The binder covers a mostly helical patch on an SGNH hydrolase-type esterase domain-containing protein from the zebra mussel, Dreissena polymorpha. This surface mixes nonpolar side chains, including proline, alanine and leucine, with several positively charged arginines and a lysine.

Target sequence: MTTETTKIAFFGDSYVVRLERWGVIPDVPGRFRFFGQGGMRAQRPHQQLLERMLRWEPDVVIVVLGGNDITSRCQPRDISLDILKLCRLVKARGVATVVVAGICQRWAFRDNALTSDRFTAIGSAIDRCVKRYFPVSSMVHVREDVHWLSDGVHLSEEGMAEFMESLRLKLAKIFKPKDLVL

The starting design is a 73-residue minibinder: MVKIKLTEEQKELLRKEFKEWLKFIGENAEVTDENMRSNPFLKAFFLDFLIEKFPGVTEEEAEAIFDEVFGKQ

In silico complex, binder last:
């Protein structure tokens, strides 16, 4: 680790916008910035926002995307590839560490053909594809009535705390020495 | 290393269940031994299917089941 404060950037959709609004950060040493746009999809990331983030020269980027890409007609492998393309681009631009936040569950949908069970299955499949190439955080022990707002999409205060704890745990694994078994 | 042995009936049931699961999530991939061994996304989908559908299956067990169903040891 450097003697300088680690710069950690969040890049993504309305989940990132809300984390910034509430001032929620993971319990790790660092300097944090948020680059969010409501409705953003991995298929077409906001290019100006992405470039603004990269000009800040973060050491770590947390990608929070994919949920808005899931529809009743989506191909999970295409969403996985879109997320991976972004992660590879960010890493190629000099970012040392890229972490993906696993796709949060949802309980309300504009697409009537989409159900919570189906959304969760698609999100889980995407997360596992991405996990082969980049670290993926995952919220555990969550409850709809505790960790989500009544809109069935966005995280409550408790949900945001659990989201950040999942990231703290993932970051702690990345930056801890492990047994060297090669 | 975990080793898992399945009957041919169990292997065929897992292939059938996985095909239905792929349809459920919207994937149009053909499930053949060759496709499964050569495509890391298809392997990831199968591992996810096992862990989500069968309580208590570990990552290591899922890998072993994949090898037993689609791999030739």
């Amino acid at each position: 680790m450097t003697t300088e404060t680690t710069k950690i950037a969040f890049f993504g959709d309305s989940y990132v916008v809300r984390l910034e609004r509430w001032g929620v950060i993971p319990d790790v040493p660092g300097r944090f910035r948020f680059f969010g746009q409501g409705g953003m999809r991995a298929q077409r990331p906001h290019q100006q926002l992405l470039e603004r983030m990269l000009r800040w020269e973060p050491d770590v980027v947390i990608v929070v995307l994919g949920g808005n890409d899931i529809t009743s007609r989506c191909q999970p492998r295409d969403i996985s590839l879109d997320i991976l393309k972004l992660c590879r681009l960010v890493k190629a631009r000099g970012v040392a560490t890229v972490v993906v936040a696993g796709i949060c569950q949802r309980w309300a949908f504009r697409d009537n053909a989409l159900t919570s069970d189906r959304f969760t299955a698609i999100g889980s499949a995407i997360d596992r594809c991405v996990k082969r190439y980049f670290p993926v955080s995952s919220m555990v022990h969550v409850r709809e009535d505790v960790h989500w707002l009544s809109d069935g999409v966005h995280l409550s205060e408790e949900g945001m705390a659990e989201f950040m704890e999942s990231l703290r745990l993932k970051l702690a694994k990345i930056f801890k020495p492990k047994d060297l078994v090669l | 290393m975990v080793k898992i042995k399945l009957t041919e009936e169990q292997k065929e049931l897992l292939r059938k269940e996985f095909k239905e699961w792929l349809k459920f999530i919207g994937e149009n991939a053909e499930v053949t031994d060759e496709n499964m061994r050569s495509n890391p996304f298809l392997k990831a989908f199968f591992l996810d299917f096992l862990i989500e559908k069968f309580p208590g299956v570990t990552e290591e067990e899922a890998e072993a089941i994949f090898d037993e169903v689609f791999g030739k040891q």

The binder's first helix lies against target Asp117, Arg118 and Ala121, and the following loop passes target Gln75 to Arg77. Its third helix crosses target Ala125 and Cys129, and its fourth reaches target Arg128 and Lys131. All structures and binding effects here are computed, not measured, and may be mistaken.

## Trial 1: position 24

With alanine in place of Phe24, the design is expected to be a much weaker binder. The phenylalanine, in the first helix, rests against target Asp117, Arg118 and Ala121, while its backbone hydrogen-bonds to Arg118. The variant has no reliable placement on the target, suggesting that a methyl group cannot stand in for the broad ring. The starting sequence remains the working design.

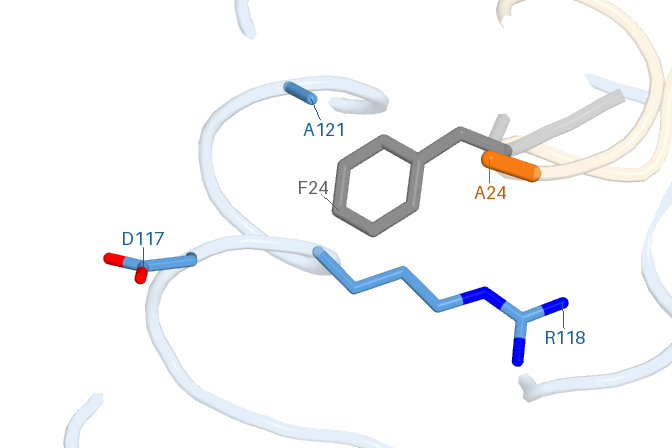
Alanine in place of Phe24 beside target Asp117, Arg118 and Ala121, with the old side chain gray, the new one orange and target residues blue. These views use one predicted model apiece and draw its polar contacts as dashes; the text counts only contacts that most of the models share.

## Trial 2: positions 5 and 7

Asparagine in place of Lys5 and serine in place of Thr7 are expected to make a stronger binder. Neither loop position holds a lasting contact with the target before or after, so the interface does not explain the gain. Both replacements enter the working design.

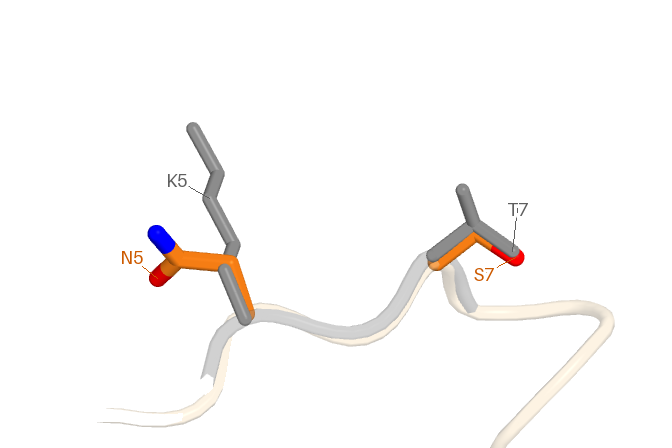
Asparagine in place of Lys5 and serine in place of Thr7, with no target residue near enough to draw.

## Trial 3: positions 28 and 59

Leucine in place of Asn28, together with tryptophan in place of Glu59, gives what is expected to be a much weaker binder. In the loop, leucine settles against target Gln75, which asparagine only grazes. In the fourth helix, tryptophan gives up glutamate's salt bridges to target Arg128 and Lys131 without finding a steady partner. Binder Asp48 also stops packing against target Ala125. Lost charge pairing is a plausible cause, but the two replacements are not tested apart. Neither is kept.

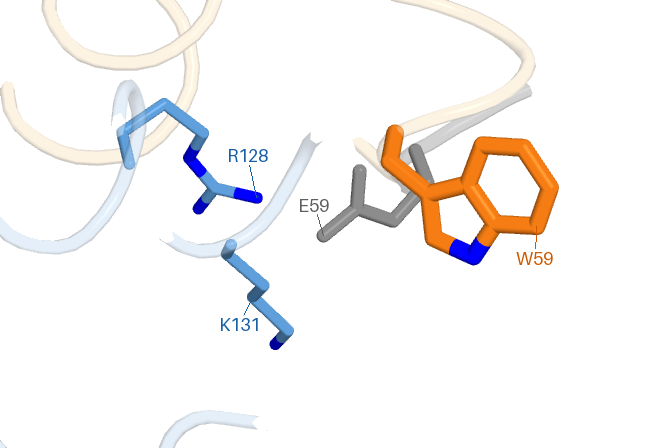
Tryptophan in place of Glu59, with target Arg128 and Lys131.

## Trial 4: position 24

Glutamine in place of Phe24 is expected to yield a much weaker binder. As with alanine, no dependable bound arrangement emerges. Glutamine has more reach, so length alone seems insufficient: the surface at target Asp117, Arg118 and Ala121 probably favors a flat, largely nonpolar ring. Phe24 stays.

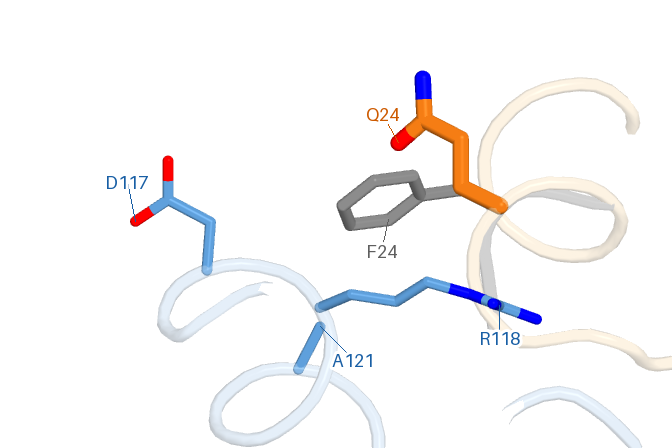
Glutamine in place of Phe24, laid onto the earlier design's pose, with target Asp117, Arg118 and Ala121.

## Trial 5: position 44

A variant with tryptophan in place of Ala44 is expected to be a weaker binder. Alanine, in the third helix, fits against target Arg128 and Cys129, whereas tryptophan meets Cys129 and Arg132. Binder Glu59 also switches a salt bridge from target Lys131 to Arg132. The bulky ring may disturb a close fit between helices, and the working design keeps alanine.

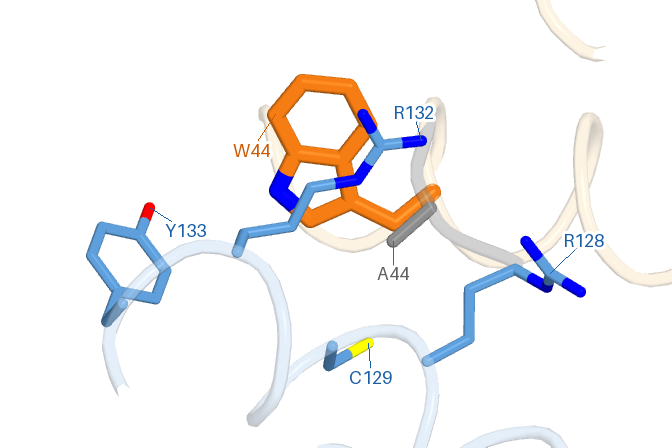
Tryptophan in place of Ala44, with target Arg128, Cys129, Arg132 and Tyr133.

## Trial 6: position 63

Tyrosine goes in place of Glu63, and the result is expected to be a weaker binder. Either side chain merely brushes target Arg132 from the fourth helix, so direct contacts offer no explanation. Removing a negative charge near a positive surface might contribute. The replacement is dropped.

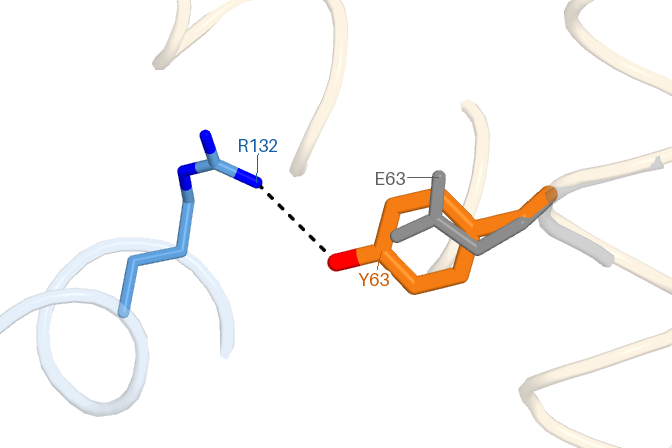
Tyrosine in place of Glu63, near target Arg132.

## Trial 7: position 52

With glutamine in place of Glu52, a stronger binder is expected. Both side chains hydrogen-bond from the third helix to target Ser124, so that contact does not account for the difference. One possibility is that a neutral amide is less costly to withdraw from water than a carboxylate that forms no salt bridge. Gln52 joins the working design.

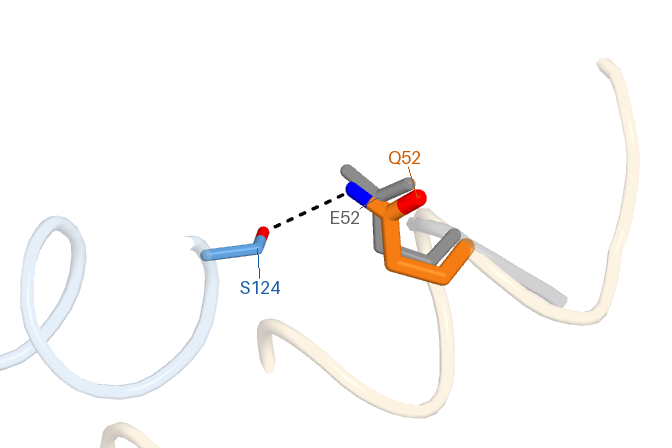
Glutamine in place of Glu52, beside target Ser124.

## Trial 8: positions 45 and 51

Glutamine in place of Phe45 and phenylalanine in place of Ile51 are expected to produce a much weaker binder. Both sit in the third helix, where Phe45 presses against target Pro76, Arg77, Ala125 and Cys129, and Ile51 only skims target Arg128. The variant cannot be placed with confidence. Losing the well-packed ring is the likelier cause, though this trial alone cannot show it. Both replacements are discarded.

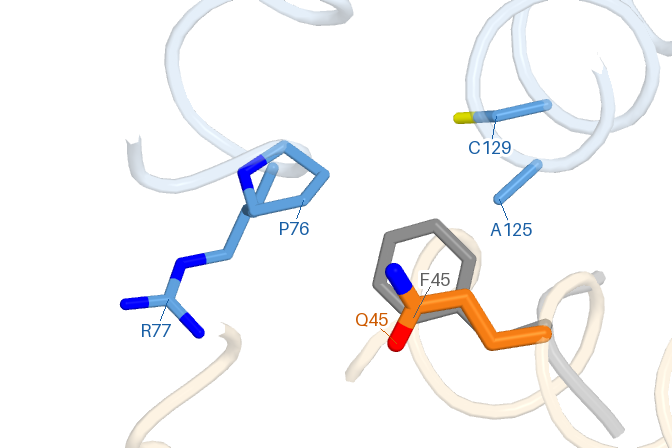
Glutamine in place of Phe45, with target Pro76, Arg77, Ala125 and Cys129.

## Trial 9: position 43

Methionine in place of Lys43 leaves expected binding about the same. The lysine, in the third helix, has no persistent target partner, and methionine just reaches target Arg132. So marginal a contact probably adds little, and the working design retains lysine.

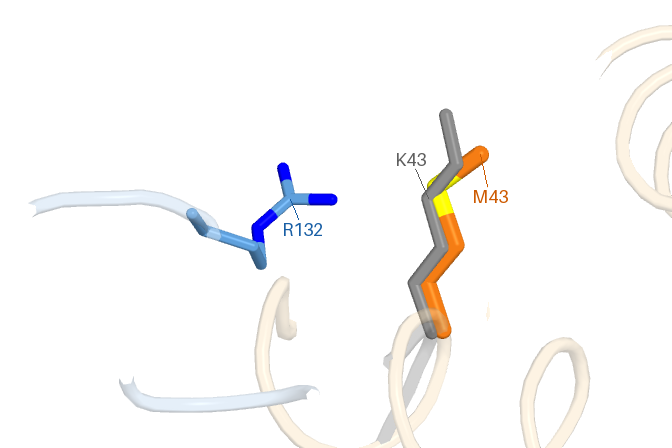
Methionine in place of Lys43, near target Arg132.

## Trial 10: positions 35 and 48

Carrying alanine in place of Asn35 and serine in place of Asp48, the design is expected to be about as strong a binder as before. Position 35, in the second helix, makes no steady target contact either way. Asp48, in the third, packs against target Ser124, Ala125 and Arg128, with hydrogen bonds to Ser124 and the Ala125 backbone and a salt bridge to Arg128. Serine keeps only the Ala125 packing.

Elsewhere, binder Trp21 leaves target Ala121, binder Glu27 loses its salt bridge to target Arg77, and binder Gln52 its hydrogen bond to target Ser124. New packing by binder Pro40 on target Arg132, and by binder Leu47 on target Arg128, may compensate. Neither replacement is carried forward.

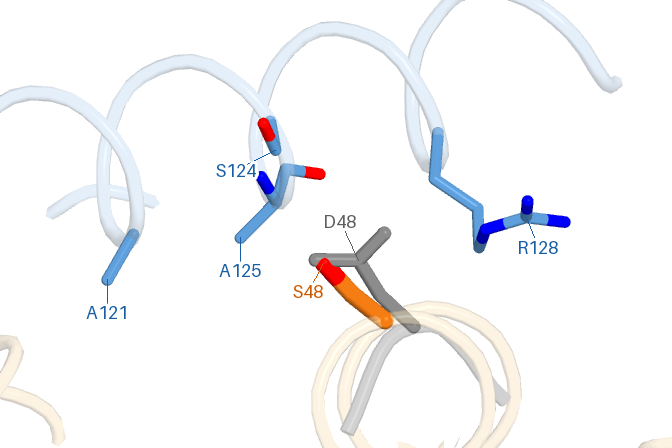
Serine in place of Asp48, with target Ala121, Ser124, Ala125 and Arg128.

## Trial 11: position 45

Glutamine in place of Phe45, now on its own, is expected to make a much weaker binder. It touches target Ala125 and hydrogen-bonds to that residue's backbone, but loses the ring's contacts with target Pro76, Arg77 and Cys129. Binder Glu27 also comes away from target Pro76, and binder Asp48 from target Ala125. A new hydrogen bond apparently cannot repay the lost nonpolar packing, so Phe45 remains.

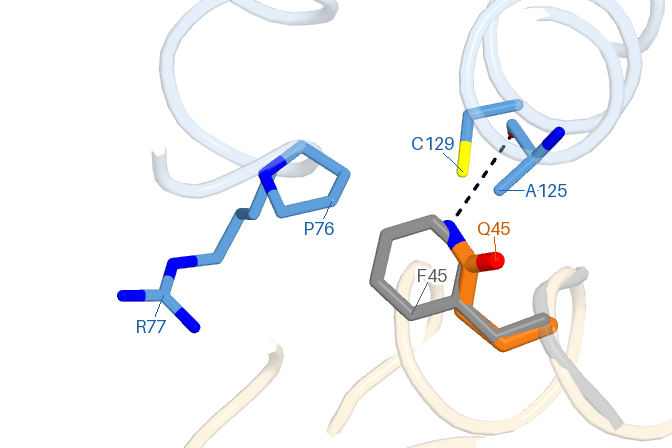
Glutamine in place of Phe45, among target Pro76, Arg77, Ala125 and Cys129.

## Trial 12: positions 27 and 48

Serine in place of Glu27 and glutamate in place of Asp48 give a design expected to be a stronger binder. In the loop, serine surrenders glutamate's packing, along with its hydrogen bond and salt bridge to target Arg77, and only grazes target Gln75 and Pro76. The longer Glu48 retains the packing on target Ser124, Ala125 and Arg128 and the Arg128 salt bridge, but not aspartate's hydrogen bonds.

Binder Pro40 now meets target Arg132. Binder Gln52 trades its hydrogen bond to target Ser124 for packing on target Ala121, which binder Trp21 leaves. The helix may sit more comfortably, but these contacts do not clearly explain the gain or assign it to either replacement. Both enter the working design.

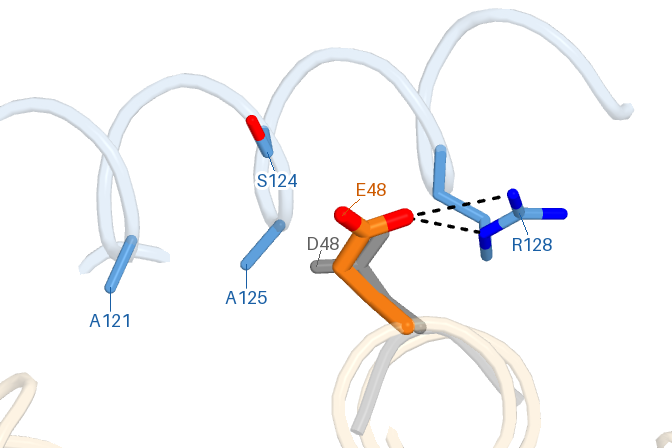
Glutamate in place of Asp48, with target Ala121, Ser124, Ala125 and Arg128.

## Trial 13: positions 44 and 52

With serine in place of Ala44 and histidine in place of Gln52, little change in binding is expected. Serine preserves the fit against target Arg128 and Cys129, consistent with a site suited to small residues. Histidine loses glutamine's contact with target Ala121. Binder Leu47 takes over packing on target Arg128 from binder Glu48, which gains a hydrogen bond to target Ser124. These shifts may cancel, and the working design is unchanged.

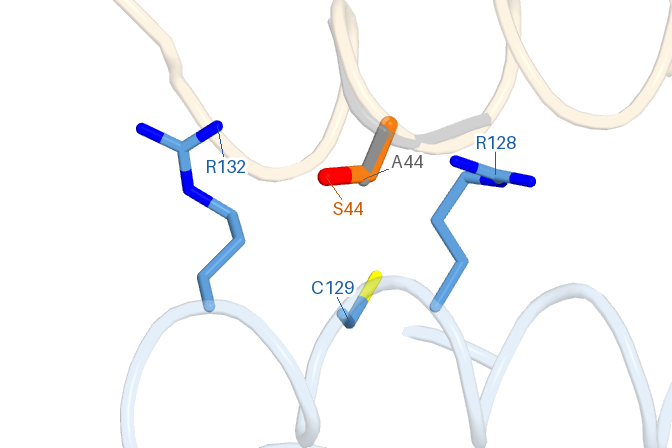
Serine in place of Ala44, with target Arg128, Cys129 and Arg132.

## Trial 14: positions 24 and 28

Asparagine in place of Phe24, paired with phenylalanine in place of Asn28, is expected to give a much weaker binder. Position 28 packs against target Gln75 and hydrogen-bonds to it through the backbone, both before and after. Asn24 keeps the backbone hydrogen bond to target Arg118 but none of the ring's packing. The earlier single replacements at position 24 make that loss the likely cause. Neither replacement is adopted.

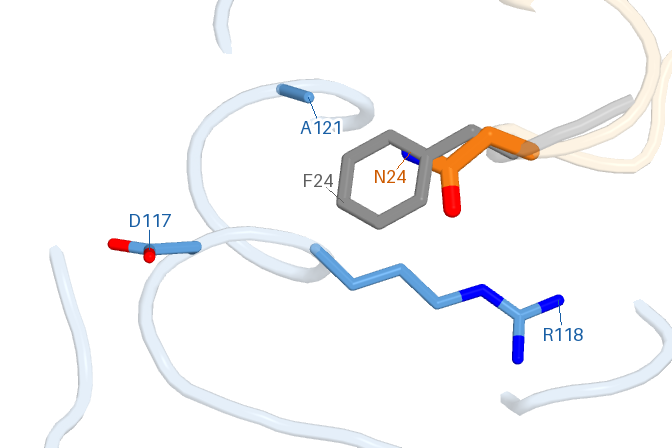
Asparagine in place of Phe24, with target Asp117, Arg118 and Ala121.

## Trial 15: positions 45 and 59

Tyrosine goes in place of Phe45 and glutamine in place of Glu59, and a much weaker binder is expected. The binder docks differently: Tyr45 lies against target Glu20 and Arg33, hydrogen-bonding to the former, instead of covering target Pro76, Ala125 and Cys129. Neutral Gln59 loses the salt bridges to target Arg128 and Lys131. A hydroxyl in a nonpolar site, the missing charge, or both could be responsible. The pair is set aside.

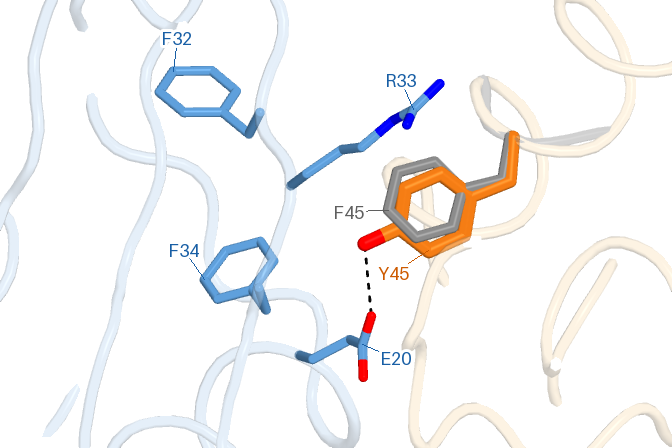
Tyrosine in place of Phe45, with the old binder laid onto the new pose, near target Glu20, Phe32, Arg33 and Phe34.

## Trial 16: position 24

Tyrosine in place of Phe24 is expected to make a comparable binder. It retains the packing and backbone hydrogen bond with target Arg118 and adds a hydrogen bond to that residue's backbone, while losing packing on target Asp117 and Ala121. This supports the inference that an aromatic ring matters here. The working design keeps phenylalanine.

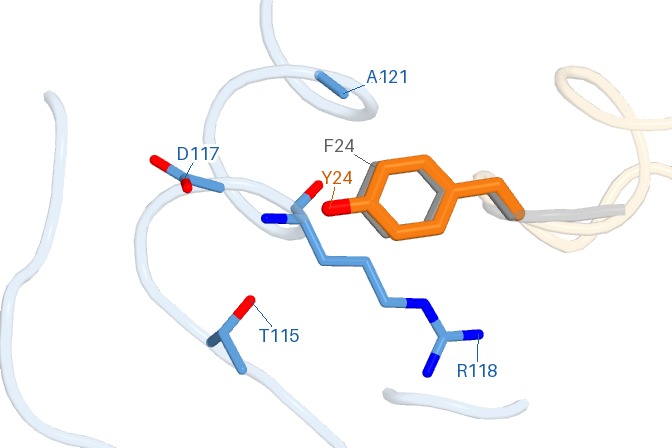
Tyrosine in place of Phe24, with target Thr115, Asp117, Arg118 and Ala121.

## The resulting design

The best design comes from trial 12 and carries Asn5, Ser7, Ser27, Glu48 and Gln52. It is expected to be a much stronger binder than the starting design, and its interface is modelled with confidence.

Final sequence: MVKINLSEEQKELLRKEFKEWLKFIGSNAEVTDENMRSNPFLKAFFLEFLIQKFPGVTEEEAEAIFDEVFGKQ

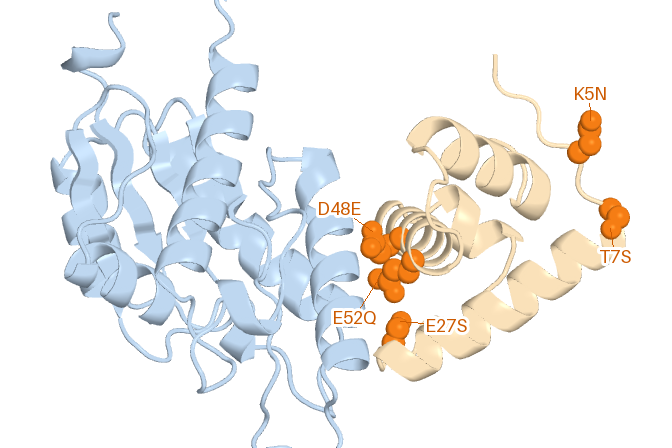
The whole final complex, with the target pale blue, the binder pale orange and side chains that differ from the start as orange spheres.

## What this target wants

The predictions favor aromatic anchors on the binder: phenylalanine or tyrosine at position 24 against target Arg118, and phenylalanine at 45 over target Pro76, Ala125 and Cys129. Binder Ile25 and Phe41 extend the nonpolar packing, and the loop backbone hydrogen-bonds to target Gln75, though these contributions are not tested directly.

Around that core, the predictions favor a small residue at binder position 44 and glutamine over glutamate at 52. Glutamates at 48 and 59 pair with the target's positive patch at Arg128 and Lys131, although both positions change only in paired replacements, and serine at 48 appears tolerated. Away from the contacts, binder Asn5 and Ser7 are favored together. The changes to avoid are small or amide side chains at the aromatic anchors, a bulky ring at 44, tyrosine in place of Glu63 and, less certainly, loss of the negative charge at 59.